Designing a nanobody against the RelE toxin

How can a binder cover exposed hydrophobic side chains while also satisfying the charges and backbone groups beside them? That is the problem at this site, formed by a strand and neighbouring helices of RelE, the mRNA-degrading endonuclease of a Synergistales RelBE toxin-antitoxin system. Nothing here is measured: every structure and outcome is a prediction.

Target sequence: MSSWAVFLSPEVKKRLEKIPNPDRRRILTALDALSNGPSGDIKPLKGRSEWRLRIGGWRILLDVDEPDRKIRVSSIGSRGDVYK

Starting nanobody: QVQLVESGGGLVQTGGSLRLSCAASGRTALISSMGWFRQAPGKEREFVSSIKWINGSTFYANSVKGRFTISRDNAKNTVYLQMNSLKAEDTAVYYCAAFEGFYPDYSPESAYDYWGQGTQVTVSS

Computed backbone of the complex, before any changes:
Amino acid sequence: MSSWAVFLSPEVKKRLEKIPNPDRRRILTALDALSNGPSGDIKPLKGRSEWRLRIGGWRILLDVDEPDRKIRVSSIGSRGDVYK
Amino acid sequence: QVQLVESGGGLVQTGGSLRLSCAASGRTALISSMGWFRQAPGKEREFVSSIKWINGSTFYANSVKGRFTISRDNAKNTVYLQMNSLKAEDTAVYYCAAFEGFYPDYSPESAYDYWGQGTQVTVSS
């Protein structure tokens, strides 16, 4: 199992604060699972450097730094909005 | 942002016990783990214990394992450090810290976003 550090951008933190439970808890639980390595409904985006994690109606963009074993959560939003 | 306030420090004899508390206030919804560090005079600050908010997983430095117990009260955004069988080498300023990211085990000191002012623990023989 690879160990990964997962970080939240300031913008993502502000967004998450406004998402009520149980959705916020589901998202945070999925982000915690990423610290054991990329998992869940995750795939690379065509024409972009980011990966996308899907959690129900939520989409989360991830910047994956494999050499440093870091995942930065760069965007969070509903379907469509997150790619803007 | 987040404020952390420690309490429960003091003077205690070797073999005694203390319970530290750390209350988090402000923008606490994203705290994923909280923990304790300590710094003795002339030494670097060192990890003591931490607890993950998501699942309650606990981690301890080898020097305190078996003697200290970390616990949490999620409703109050508070963590506790029960310190038993205290030794002179436990004398330090104890700092509470909070992290809004994720690690598979305990977080390195540099990852913690928020720090309390510290509470003095003095163990006398």

Numbering runs sequentially along each chain and follows no antibody scheme. Substitutions are always in the nanobody, and target residues are labelled RelE.

In the starting model, CDR3 lies along the RelE strand, with F99, F102 and Y103 against it. CDR1 and CDR2 meet the helices, where R27 pairs with RelE E17 and K52 with RelE D32. Each mutant is built from and compared with the current lead, initially this starting design.

1. Q: How does F102M/P104I, in CDR3, fare? A: It underperforms the current lead in silico by a wide margin. In the lead, F102 forms a backbone hydrogen bond with RelE V6 and rests its ring against RelE V6, L28, L31 and D32, while P104 lies on RelE S3 and S35. The mutant cannot be placed reliably. Losing a flat ring or proline's backbone restraint could each be responsible.

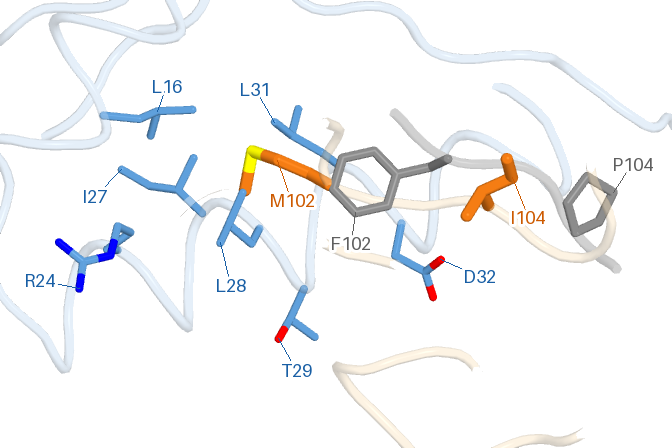
F102M/P104I is laid onto the earlier design's pose near RelE L28, L31 and D32, with old side chains gray, new ones orange and target residues blue. Dashes in these pictures mark polar contacts in a single prediction; some don't hold up in repeat predictions, and the text doesn't count them.

2. Q: What happens with F102R/D113Y, both in CDR3? A: The mutant falls far short in silico and has no dependable binding pose. D113 only grazes RelE K13 in the lead, whereas F102 sits among mostly nonpolar side chains. A charged arginine plausibly suits that patch poorly, even with RelE D32 nearby, though D113Y may contribute.

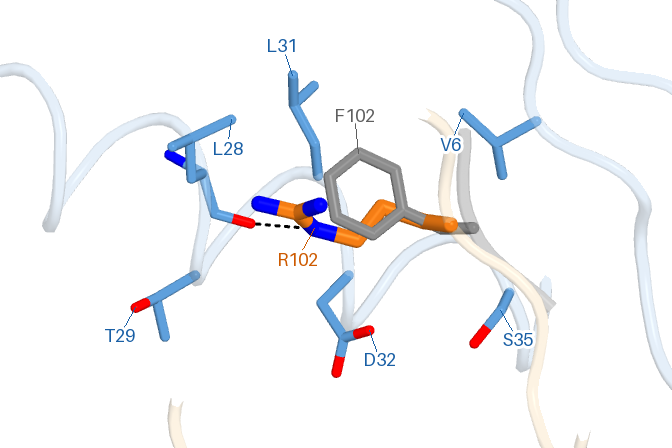
F102R is shown with RelE V6, L28, L31 and D32.

3. Q: What does N55T/E100I/G101I, spanning CDR2 and CDR3, do? A: It plainly underperforms in silico. The lead's E100 forms a salt bridge with RelE K13, while N55 and G101 just brush RelE D32 and V6, respectively. Isoleucines remove both that charge and glycine's flexibility, but the mutant's placement is too uncertain to show what matters.

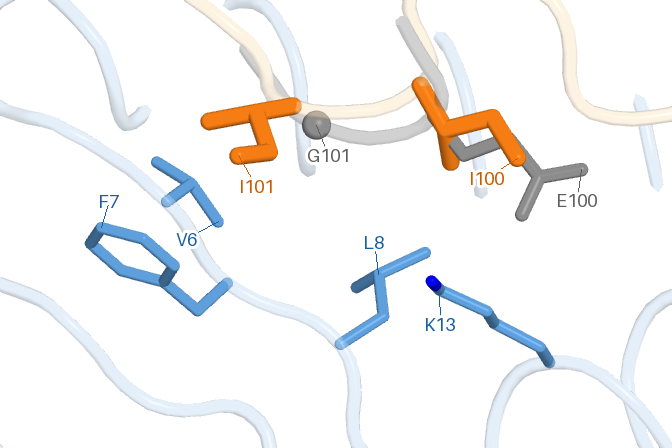
E100I and G101I appear with RelE V6, F7, L8 and K13.

4. Q: How does R27H/F102I/P104Y, in CDR1 and CDR3, compare? A: In silico, it underperforms severely. Histidine is shorter than arginine and mostly neutral, so it is unlikely to reproduce the R27 salt bridge to RelE E17. The ring at 102 and the proline on RelE S3 and S35 go too. No credible pose emerges, and the causes cannot be separated.

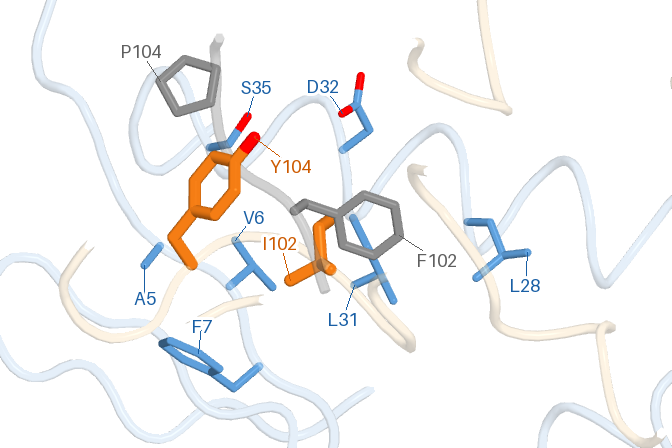
F102I and P104Y are laid onto the earlier design's pose beside RelE V6, L28, L31 and S35.

5. Q: What follows from K52R/G101I/P104G, in CDR2 and CDR3? A: The result is a large drop in silico. Arginine keeps the charge with which K52 pairs with RelE D32 but changes its geometry. Glycine at 104 gives up proline's contact surface and stiffness, while position 101 gains bulk. Without a trustworthy model of the complex, these remain possible explanations.

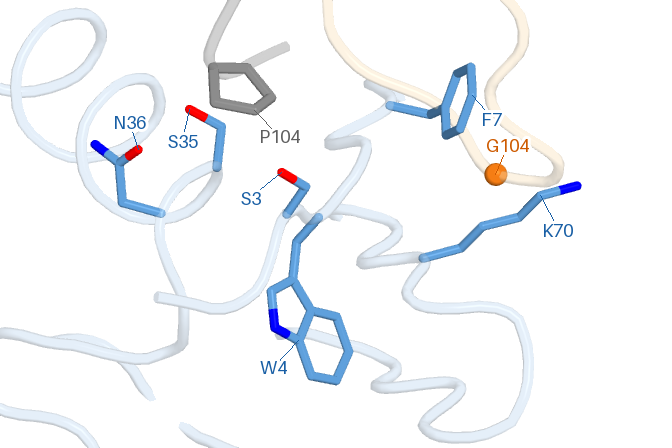
P104G is laid onto the earlier design's pose near RelE S3, W4 and S35.

6. Q: Where does A29F/S32A/E100L, in CDR1 and CDR3, land? A: It clearly underperforms the current lead in silico. F29 presses against RelE E17 and R24, where alanine hardly reached the target. L100 trades the salt bridge for nonpolar contact with RelE L8 and K13, and position 32 stays uninvolved. K52 nestles closer to RelE D32, but L30 loses RelE L16 and F99 loses RelE F7. The new packing may come at the expense of the existing fit.

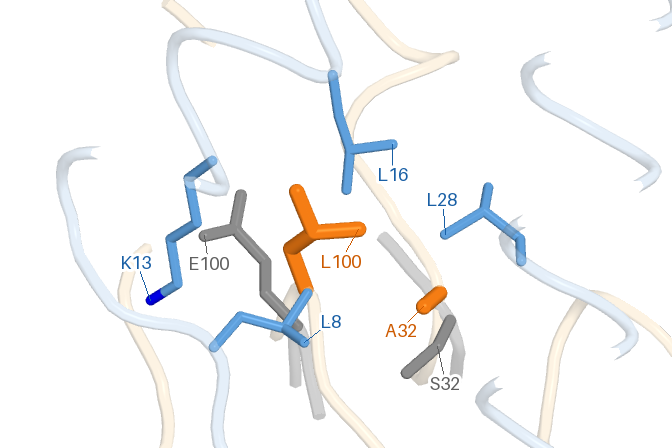
E100L and S32A are drawn with RelE L8, K13, L16 and L28.

7. Q: What is the effect of N55D/F102I, in CDR2 and CDR3? A: This mutant underperforms heavily in silico, and its position on RelE is unresolved. Aspartate introduces negative charge at a position bordering RelE D32, which could be repulsive. Isoleucine remains hydrophobic, but its branched shape may not cover RelE V6, L28 and L31 as phenylalanine does.

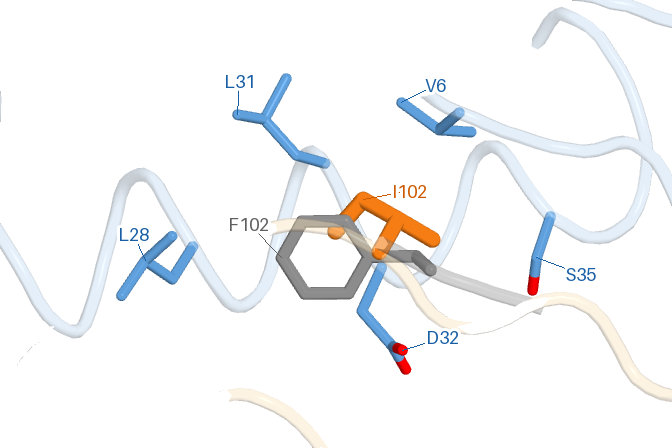
F102I is shown beside RelE V6, L28, L31 and D32.

8. Q: How does F99A/G101I, in CDR3, perform? A: It outperforms in silico and becomes the current lead. The contact with RelE F7 changes hands: A99 lets go, while I101 lies against the aromatic ring, supplying a side chain that glycine lacked. G101I also appears in mutants 3 and 5, both of which retain F99. Removing that ring may make room for isoleucine, although those mutants differ in other ways too.

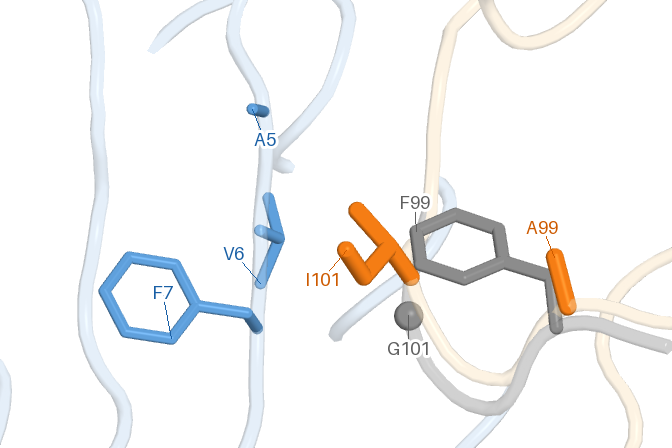
G101I and F99A appear alongside RelE A5, V6 and F7.

9. Q: What comes of L30Y/F102M, in CDR1 and CDR3? A: It trails the current lead badly in silico. Y30 adds hydrogen bonds to RelE E17 and the RelE K13 backbone but loses leucine's contact with RelE L16. M102 keeps the backbone bond to RelE V6 without reaching RelE L28, and I101 shifts from RelE F7 to A5. The added polar bonds apparently cannot offset the altered hydrophobic fit.

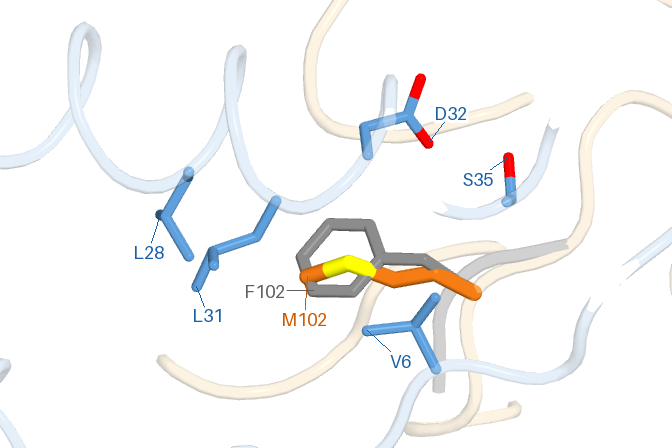
F102M is drawn with RelE V6, L28, L31 and D32.

10. Q: How does I54M/I101L, in CDR2 and CDR3, turn out? A: Computed performance falls sharply. M54 keeps RelE L28 and adds T29, L101 still touches RelE F7, and P104 loses RelE S35. These modest changes hardly explain so large a drop. Isoleucine branches next to the backbone, and it may hold the loops in shape better than either replacement.

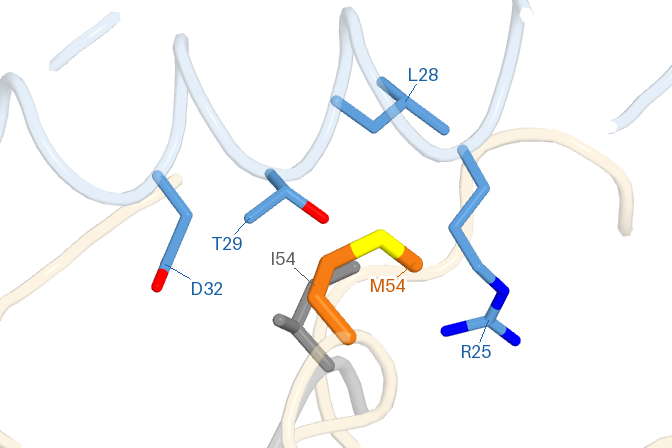
I54M is shown near RelE R25, L28, T29 and D32.

11. Q: What does K52M/I101Y/Y103H, in CDR2 and CDR3, yield? A: It greatly underperforms in silico, with no convincing pose. Methionine cannot form the K52 salt bridge to RelE D32. Tyrosine brings a bulky ring to where I101 meets RelE F7, and histidine offers a smaller, more polar surface than Y103 presents to RelE A5. Any of these could be costly.

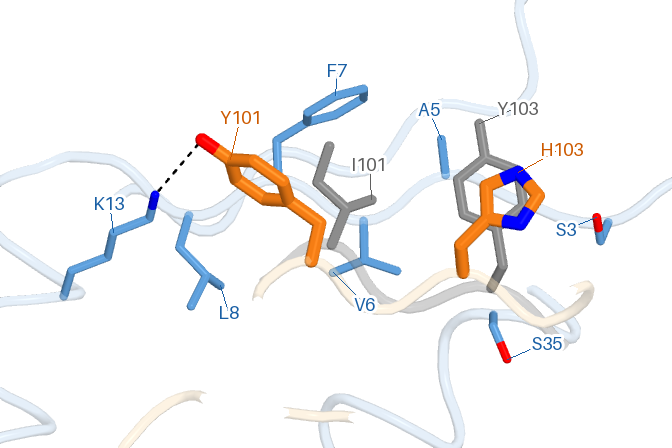
I101Y and Y103H appear with RelE A5, V6, F7 and L8.

12. Q: How does N55T/E100I/E109P, in CDR2 and CDR3, measure up? A: The mutant outperforms the current lead in silico and replaces it. I100 only skims RelE K13, so the E100 salt bridge is dispensable here. T55, like asparagine, stays at the fringe of RelE D32, and I101 gains contact with RelE A5. Position 109 has no lasting target contact either way, though proline might stiffen the loop. This design contains every substitution of mutant 3 plus F99A and E109P, showing how much context matters.

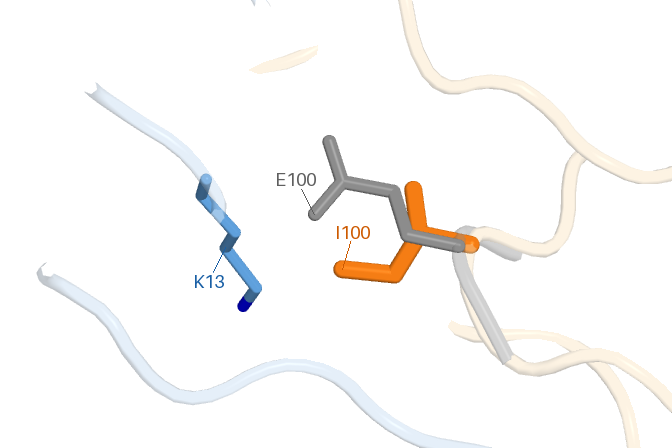
E100I is shown beside RelE K13.

13. Q: What results from D105R/P108G/A111Q, all in CDR3? A: It outperforms in silico and takes over as the current lead. None of these positions touches RelE consistently, before or after, so contacts do not explain the gain. A changed loop shape or a more positive net charge might, but no substitution can be credited individually.

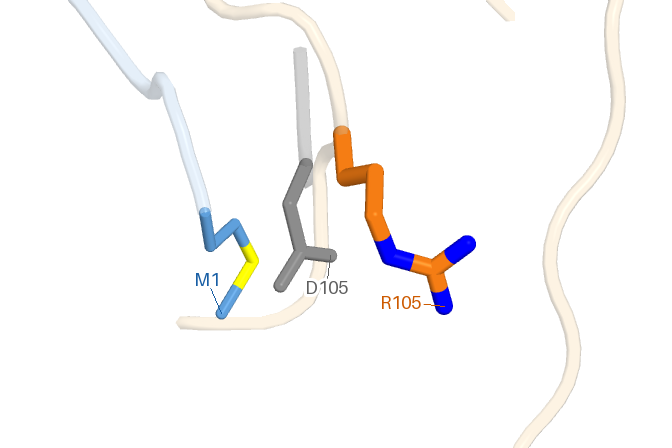
D105R is drawn with RelE M1.

14. Q: How does I54L/F102W, in CDR2 and CDR3, do? A: It underperforms in silico by a clear margin. L54 keeps RelE L28 but exchanges T29 for R25. In the current lead, F102 lies against RelE V6, L31 and D32; W102 retains these and the backbone bond, and also reaches RelE L8 and L28. Broader contact need not mean better fit: the larger ring may crowd the site, or leucine may sit less well on the helix.

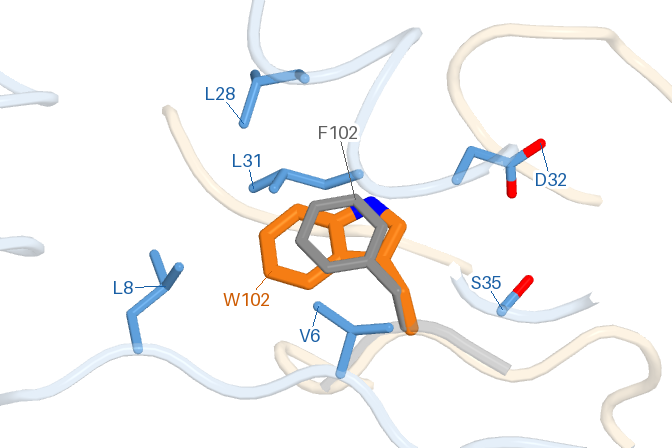
F102W appears among RelE V6, L8, L28, L31 and D32.

15. Q: What happens with A29S/A99R/I100D, in CDR1 and CDR3? A: It underperforms markedly in silico, and no pose can be trusted. In the lead, A29 lightly touches RelE E17, R24 and L28, A99 makes no stable contact, and I100 grazes RelE K13. Aspartate could in principle pair with that lysine, but new charges so close to the hydrophobic contacts of I101 may be hard to accommodate.

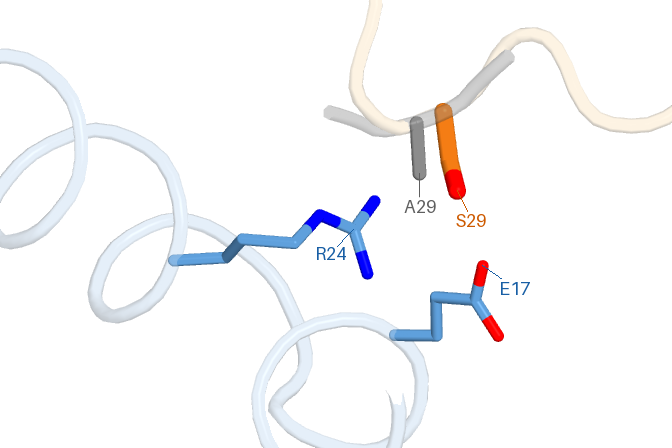
A29S is shown with RelE E17 and R24.

16. Q: How does A29E/I54V/F102I, across all three CDRs, compare? A: In silico, it finishes far behind the current lead. E29 lies against RelE R24 but brings its negative charge close to RelE E17. V54 and I102 keep their predecessors' partners, including the backbone bond to RelE V6, while I101 loses RelE A5. Charge repulsion and looser packing by the smaller side chains are both plausible causes.

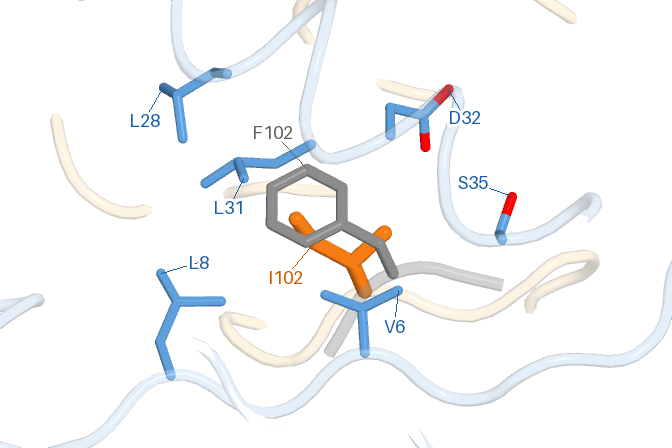
F102I is drawn beside RelE V6, L8, L28 and L31.

The best design overall is mutant 13, which carries N55T/F99A/E100I/G101I/D105R/P108G/E109P/A111Q. It far outperforms the starting nanobody in silico, and its interface is predicted with confidence.

Final sequence: QVQLVESGGGLVQTGGSLRLSCAASGRTALISSMGWFRQAPGKEREFVSSIKWITGSTFYANSVKGRFTISRDNAKNTVYLQMNSLKAEDTAVYYCAAAIIFYPRYSGPSQYDYWGQGTQVTVSS

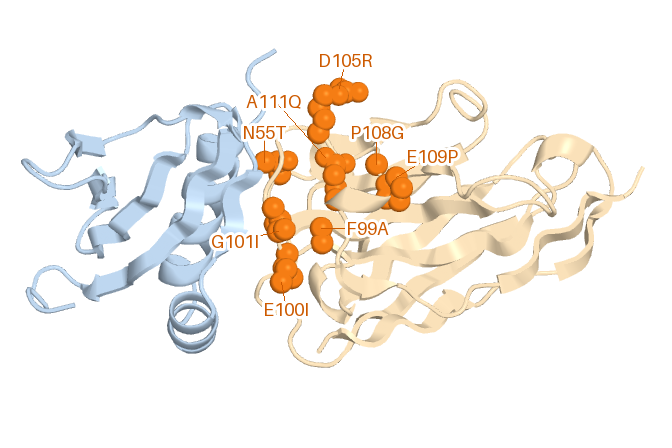
The whole final complex shows RelE in pale blue and the nanobody in pale orange, with side chains that differ from the start as orange spheres.

What does RelE want from a binder? The predictions favor a CDR3 that bonds to the backbone of RelE V6 and seats F102 against RelE V6, L31 and D32. Every mutant with methionine, arginine, isoleucine or tryptophan at 102 underperforms, although each carries other substitutions. Alongside it, they favor branched, hydrophobic I101 on RelE A5 and F7, paired with a small residue at 99, then aromatic Y103 on RelE A5 and rigid P104 on RelE S3 and S35.

On the helices, the favored design keeps aliphatic L30 against RelE K13, L16 and E17, and I54 against RelE L28 and T29. Positive R27 and K52 complement RelE E17 and D32, while a salt bridge to RelE K13 appears optional. Since no substitution is tested alone, these preferences are inferences. The models argue against placing acidic side chains beside RelE E17 or D32, and against disturbing the existing hydrophobic fit for extra bulk or hydrogen bonds.